Biochemist: The target is an immunoglobulin-like domain-containing protein from Enterococcus: MLEAYGAVLPNEYTIGESYITGKYIGGVAKARIAINGTPQALGGTFDSGLFKYYVGANKIKIDDQVTMTAYDINNRVLESNKSIVVRNNKVGEIDG

The starting binder is an antibody Fv: VH: QVQLQQSGPGLVKPSQTLSLTCAISGDSISSTGALWNWIRQSPSRGLEWLGRINLGENPINDYALSVKSRITINPDTSKNQFSLQLNSVTPEDTAVYYCARQNTSKKPSIDIWGQGTLVTVSS VL: DIQMTQSPSSLSASVGDRVTITCRASQTIKKVLAWYQQKPGKAPKLLIYAASKLHSGVPSRFSGSGSGTDFTLTISSLQPEDFATYYCQQNAGMPTFGQGTKVEIK

Structure prediction before any mutation:
Amino acid sequence: MLEAYGAVLPNEYTIGESYITGKYIGGVAKARIAINGTPQALGGTFDSGLFKYYVGANKIKIDDQVTMTAYDINNRVLESNKSIVVRNNKVGEIDG
Amino acid sequence: QVQLQQSGPGLVKPSQTLSLTCAISGDSISSTGALWNWIRQSPSRGLEWLGRINLGENPINDYALSVKSRITINPDTSKNQFSLQLNSVTPEDTAVYYCARQNTSKKPSIDIWGQGTLVTVSS
Amino acid sequence: DIQMTQSPSSLSASVGDRVTITCRASQTIKKVLAWYQQKPGKAPKLLIYAASKLHSGVPSRFSGSGSGTDFTLTISSLQPEDFATYYCQQNAGMPTFGQGTKVEIK
């Protein structure tokens, strides 16, 4: 089997959003996040260079370290430990 | 007390498969609060994480990029054990191999280590 | 991958000295860092998790600090049993270790 290549380019994640989103390259078919080192579910939808990974609105807290690992269709790691920037509000959003 | 007891041969010929077993006492291979790791140590590479598993609804079977094409870690729930297989070994794989428990709940850390097994890859 | 770089590689110290070891991550790991002590022929022993929290049974002369990319292990008054090699380890995802710092008797 030829060695596969791939990477994810995650957008910043805003507290309260249901998905982590971003771009990807190469053979990425699945992803998993780790929250403070604890791995979460394997999943995500990867299509046409864009991805969505479901987290739910209440799973990630502002001070959490969040990393993403990218996998191919055979569950082999393509890229590990990609940091996700976590923030409280989107740029320009009014805090009420 | 949680203890990890390693077993397996200490001498392996180049191109063969390195095979080690880690027996768990005082905890369960199926624990939802633990990940079961293999780590090795050599003078030239230092401490190097190889992979980990966890059993559950979201099973984990993660391998380090450096060995992902050659490594397999398998559970044996009936014996409360997990194994390491590393294929196509070379002298560069000579190291002390450790199994280790990673706590994922209140105090997340790799907190329990096996005694270590020196594996020499030589003709 | 997240590279962990320790400094110094070795140091010589006397009983009673204050010893400081540093660890730098190639990208932020916030506080998801552990420190280990290893003596010859033995497995590593956990000292500190979450950058600054002492593992059960670890003497209070050990302390950790830092967040983000720069971390420090301090031994406030070195004891004879503290001559060992110390490793940092990031646990923010798939673990990686520093190369170690050997603390030797002067």

Structural biologist: None of these binders has been made or assayed, so every structure and binding effect is a prediction.

Biochemist: With each chain numbered sequentially, H: and L: marking the binder's heavy and light chains, and target residues left unprefixed, what does L:Q90H do?

Structural biologist: L:Q90, in CDR-L3, only grazes N81. Predicted binding is essentially unchanged, so the parent sequence keeps its glutamine. Histidine grazes N81 too, which suggests that neither side chain contributes much.

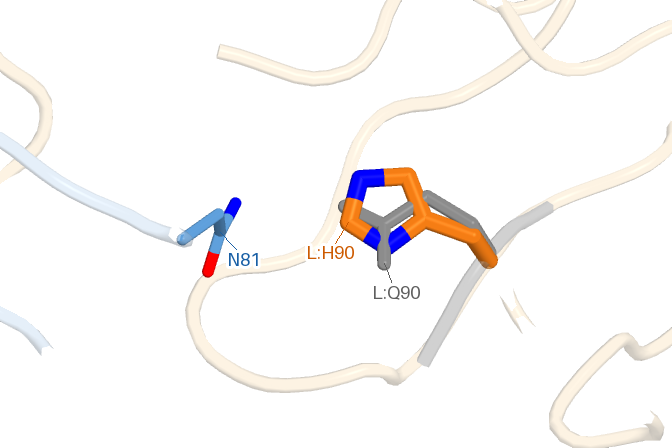
L:Q90H near N81, with the old side chain gray, the new one orange and target residues blue. These views use one predicted model apiece and draw its polar contacts as dashes; some don't hold up in repeat predictions, and the text doesn't count them.

Biochemist: What about H:T104Y, in CDR-H3?

Structural biologist: The threonine makes marginal contact with T38. The mutant has weaker predicted binding and is set aside. It has no reliable modelled pose, so a lack of room for the ring is only a guess.

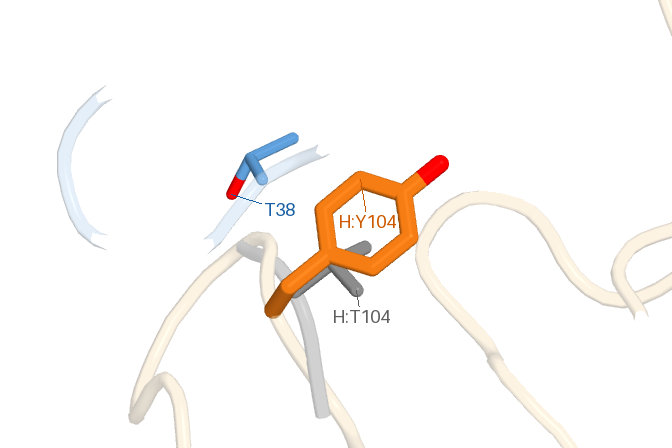
H:T104Y near T38, overlaid on the parent's pose.

Biochemist: And H:P108V, in the same loop?

Structural biologist: The proline has no consistent contact with the target. With valine, predicted binding is stronger, and this becomes the parent sequence. H:V108 rests against G37, while H:N58 gains contact with Q40 and H:D62 with the side of Y71. Glycine leaves its backbone accessible, and a small branched side chain probably fits that surface well.

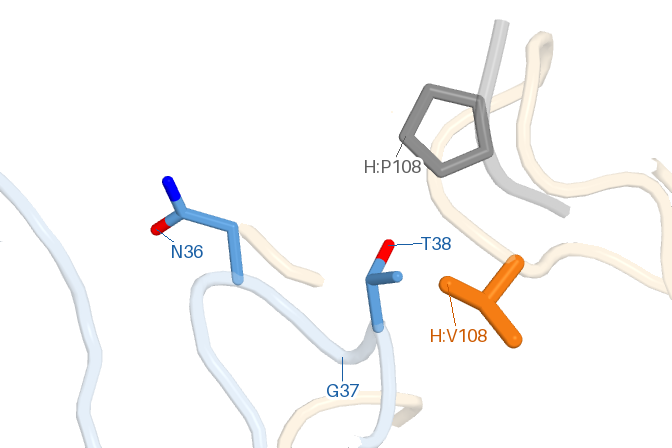
H:P108V with N36, G37 and T38.

Biochemist: How does L:K30H fare?

Structural biologist: This CDR-L1 lysine hydrogen-bonds to the backbone of I62 and D64 and lies along D63, D64 and Q65. Predicted binding is weaker, so the change is not adopted. Histidine retains only the Q65 contact. Elsewhere, H:I60 reaches R32, but H:D62 loses its packing with Y71 and L:D1 a hydrogen bond to N81. A shorter, mostly neutral side chain may engage the acidic loop less well in this setting.

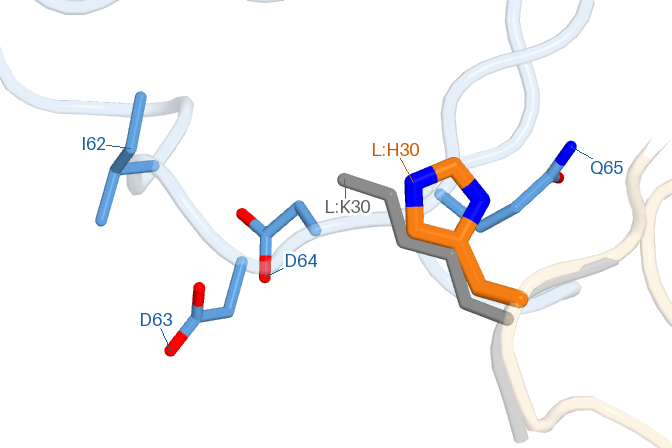
L:K30H with I62, D63, D64 and Q65.

Biochemist: Suppose H:N58P, H:P59V, H:V108L and L:G93F come together.

Structural biologist: In CDR-H2, H:N58 touches Q40 and A41, and the H:P59 backbone hydrogen-bonds to R32. H:V108 meets G37, and L:G93 in CDR-L3 skims A34, T67 and N81. Predicted binding is much weaker, and the parent sequence stands. No dependable pose emerges. Moving a proline could reshape CDR-H2, and phenylalanine could crowd the glycine's site, but the effects cannot be separated.

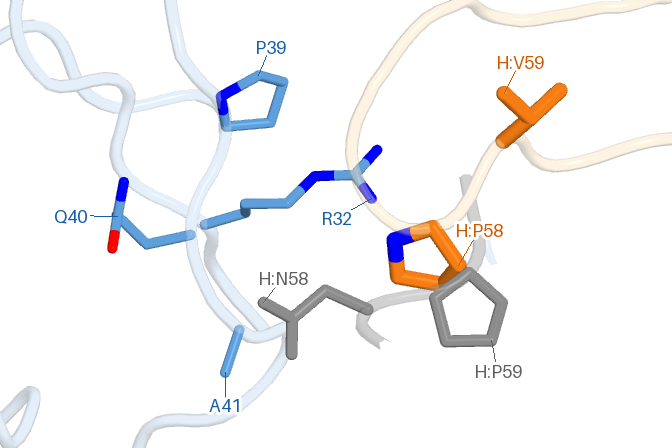
H:N58P and H:P59V with R32, P39, Q40 and A41.

Biochemist: What about combining H:I60H, L:I29L, L:K30H and L:M94W?

Structural biologist: H:I60 in CDR-H2 sits against P39. In CDR-L1, L:I29 brushes Q65 and L:K30 holds the stretch from I62 to Q65. L:M94 in CDR-L3 contacts T69, V77 and S80, and its backbone hydrogen-bonds to N81. Predicted binding comes out stronger, and all four changes enter the parent sequence.

H:H60 now spans R32 and P39, L:L29 still brushes Q65, and L:W94 covers V77 and S80. L:H30 lies against D64 and Q65, hydrogen-bonding to the D64 backbone and, through its own backbone, to Q65. H:T104 gains contact with T38, and H:K107 meets N36 and bonds to the D63 backbone. In exchange, H:P59 loses its bond to R32 and H:D62 releases Y71. Since L:K30H alone weakens predicted binding, its effect seems to depend on its companions, and no single change can take the credit.

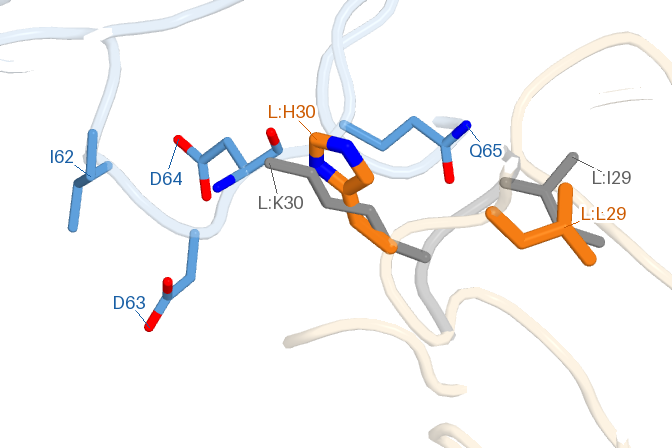
L:K30H and L:I29L with I62, D63, D64 and Q65.

Biochemist: What happens with L:G93I?

Structural biologist: The glycine now just skims N81. Isoleucine makes predicted binding much weaker and is dropped. The mutant cannot be placed reliably, but the site may need glycine's small size or backbone freedom, which would also fit the mutant containing L:G93F.

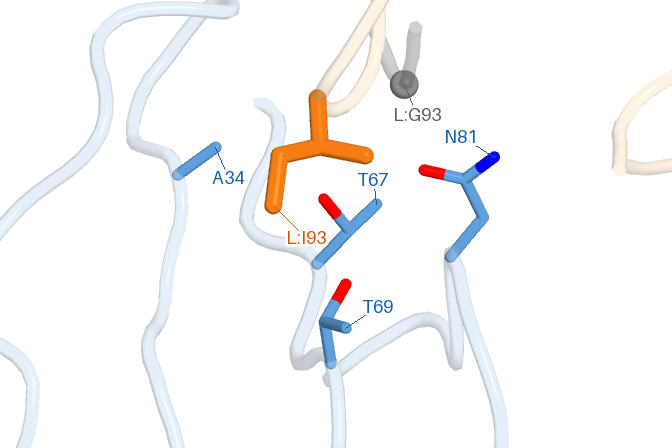
L:G93I with A34, T67, T69 and N81.

Biochemist: And with L:L29P?

Structural biologist: The leucine has only a glancing contact with Q65. Predicted binding is far weaker, so leucine stays. There is no trustworthy pose to explain this, though proline restricts the backbone and might distort the loop that presents L:H30.

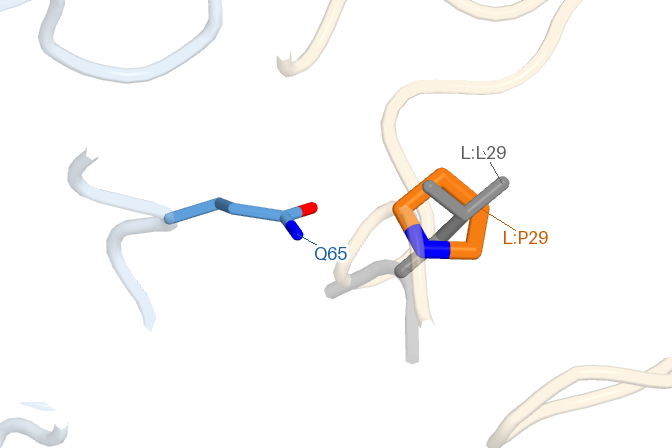
L:L29P near Q65, overlaid on the parent's pose.

Biochemist: What does H:R52Y do in CDR-H2?

Structural biologist: The arginine leans on P39. This mutant is predicted to bind more weakly and is not kept. Tyrosine hardly reaches P39, although H:D62 regains its hydrogen bond to Y71. The flexible arginine probably follows the proline's surface better than a rigid ring can.

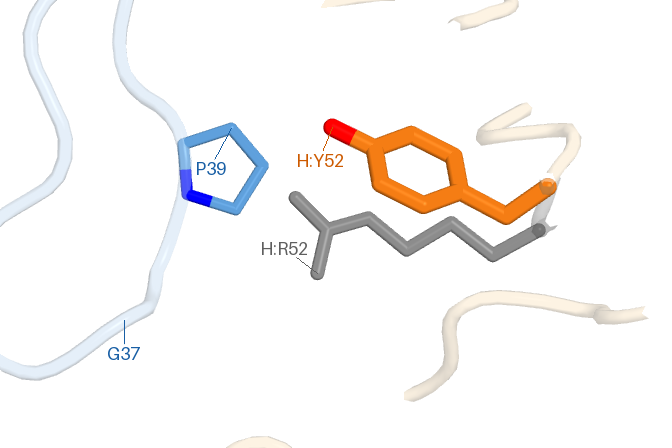
H:R52Y with G37 and P39.

Biochemist: How about H:N58T?

Structural biologist: The asparagine lies against Q40 and A41. Predicted binding becomes much weaker, leaving the parent sequence as it is. The pose is too uncertain to interpret, but threonine branches close to the backbone and may disfavor a turn that asparagine allows.

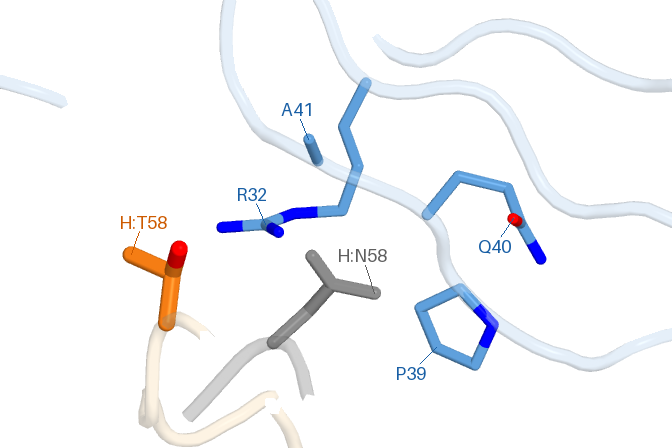
H:N58T with R32, P39, Q40 and A41, overlaid on the parent's pose.

Biochemist: Take H:N58S, H:H60T, L:L29E and L:G93R as a set.

Structural biologist: H:N58 and H:H60 between them cover R32, P39, Q40 and A41, while L:L29 grazes Q65 and L:G93 grazes N81. The set gives far weaker predicted binding and is discarded, with no clear pose. It alters three positions already sensitive to single changes, so several causes are plausible.

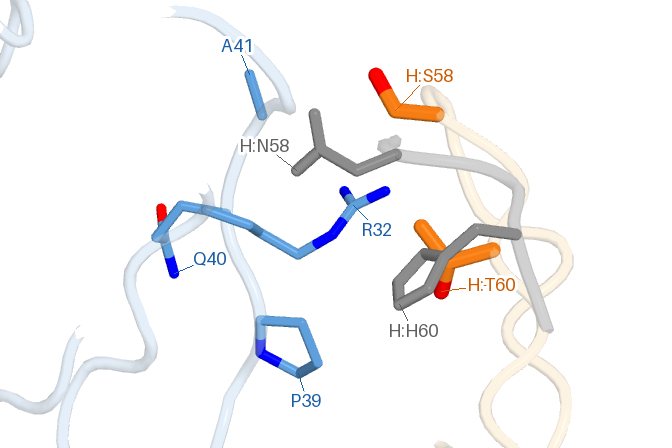
H:N58S and H:H60T with R32, P39, Q40 and A41.

Biochemist: And H:L35I with H:N58H, H:H60R and L:L29Y?

Structural biologist: H:L35 in CDR-H1 touches P39, and the other three have the contacts just described. Again predicted binding is much weaker, and nothing carries forward. The complex is not reliably modelled. Losing H:N58 may matter, as may placing an arginine near the positive R32, but neither is isolated here.

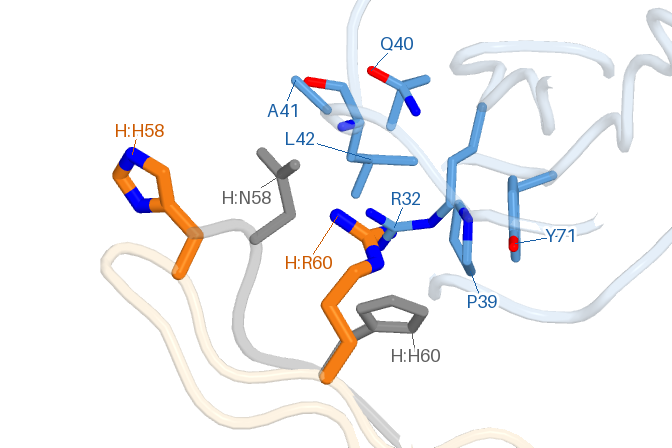
H:N58H and H:H60R with R32, P39, Q40, A41, L42 and Y71.

Biochemist: What comes of L:N91S, in CDR-L3?

Structural biologist: L:N91 shares a backbone-to-backbone hydrogen bond with G37. Serine gives stronger predicted binding and joins the parent sequence. It loses that bond and only grazes G37, but H:V108 settles against G37 again, and L:H30 replaces H:K107 in bonding to the D63 backbone. The smaller residue may let the neighboring loops seat better.

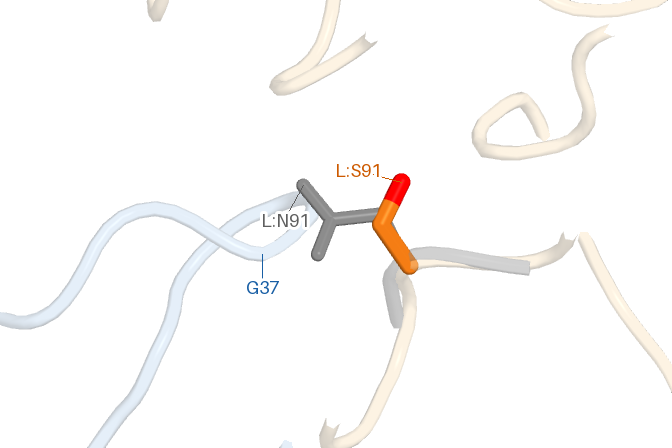
L:N91S beside G37.

Biochemist: What about H:V108T?

Structural biologist: The valine rests on G37. Predicted binding is stronger with threonine, so the parent sequence takes it up. H:T108 contacts G37 and T38 and hydrogen-bonds to the N36 backbone, although L:H30 loses its bond to D63. Threonine has nearly valine's shape, and its hydroxyl likely suits this exposed backbone better than a methyl does.

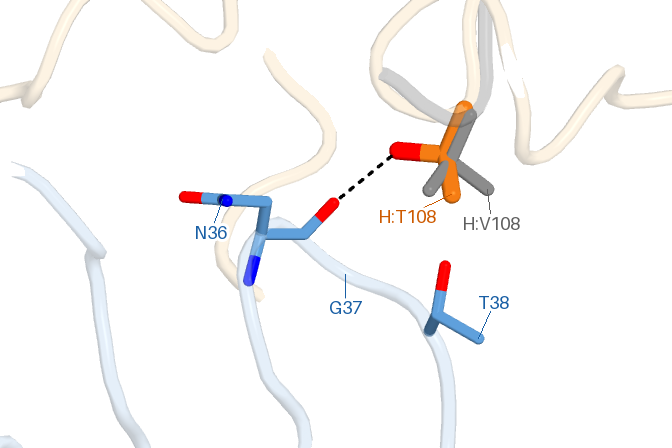
H:V108T with N36, G37 and T38.

Biochemist: And L:S91Y?

Structural biologist: The serine lightly brushes N36 and G37. Predicted binding is much weaker for the mutant, so serine remains. Tyrosine restores the backbone bond with G37, L:H30 bonds to D63, L:V32 meets Q65, and the L:A92 backbone bonds to T67. However, H:K107 leaves N36, and H:T108 loses both its N36 bond and its G37 contact. The bulky ring may displace CDR-H3, costing more than the light chain gains.

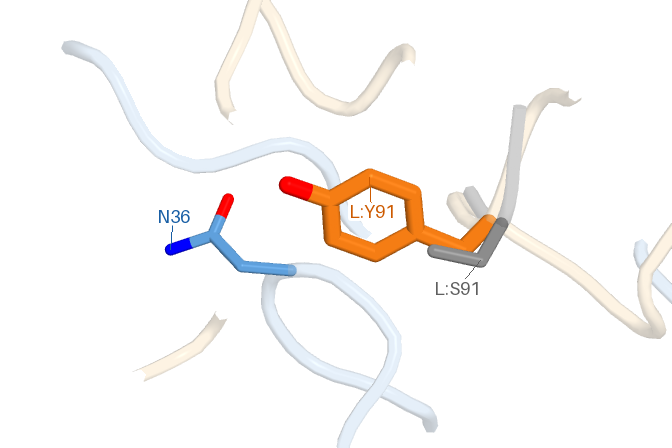
L:S91Y beside N36.

Biochemist: Which design is best overall?

Structural biologist: The one carrying H:I60H, H:P108T, L:I29L, L:K30H, L:N91S and L:M94W. Its interface is modelled with confidence, and its predicted binding is much stronger than the starting design's: VH: QVQLQQSGPGLVKPSQTLSLTCAISGDSISSTGALWNWIRQSPSRGLEWLGRINLGENPHNDYALSVKSRITINPDTSKNQFSLQLNSVTPEDTAVYYCARQNTSKKTSIDIWGQGTLVTVSS VL: DIQMTQSPSSLSASVGDRVTITCRASQTLHKVLAWYQQKPGKAPKLLIYAASKLHSGVPSRFSGSGSGTDFTLTISSLQPEDFATYYCQQSAGWPTFGQGTKVEIK

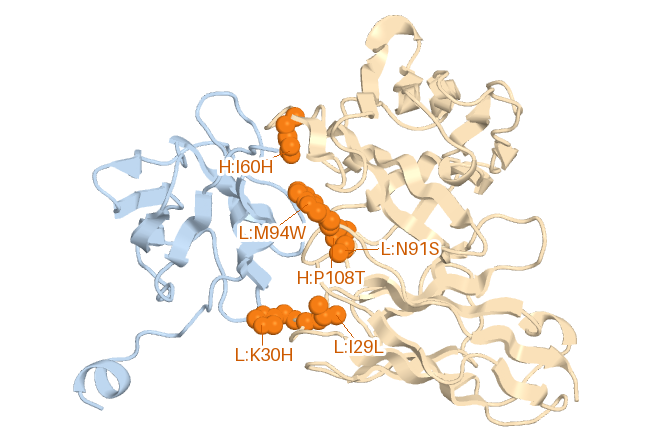
The whole final complex, with the target pale blue, the binder pale orange and side chains that differ from the start as orange spheres.

Biochemist: So what does this target want from a binder?

Structural biologist: The predictions favor a close fit along the loop from N36 to A41. That means a compact hydrogen-bonding residue, H:T108, against the backbone around G37, supported by H:T104 on T38 and by H:K107 and L:V32 on N36, with a small L:S91 nearby. H:L35 and H:H60 cover P39, arginine is preferred to tyrosine at H:52, and H:N58 meets Q40 and A41. On the light chain, L:T28, L:H30 and L:A92 gather around Q65, L:Q27 bonds to S83, and L:W94 lies on S80 and N81. The two histidines and the tryptophan are favored only as part of a combination.

The predictions argue against tyrosine at L:91 or H:104, proline at L:29, and replacing H:N58 or L:G93. Several of these sites make almost no contact with the target, so a light contact should not be read as room for a larger side chain.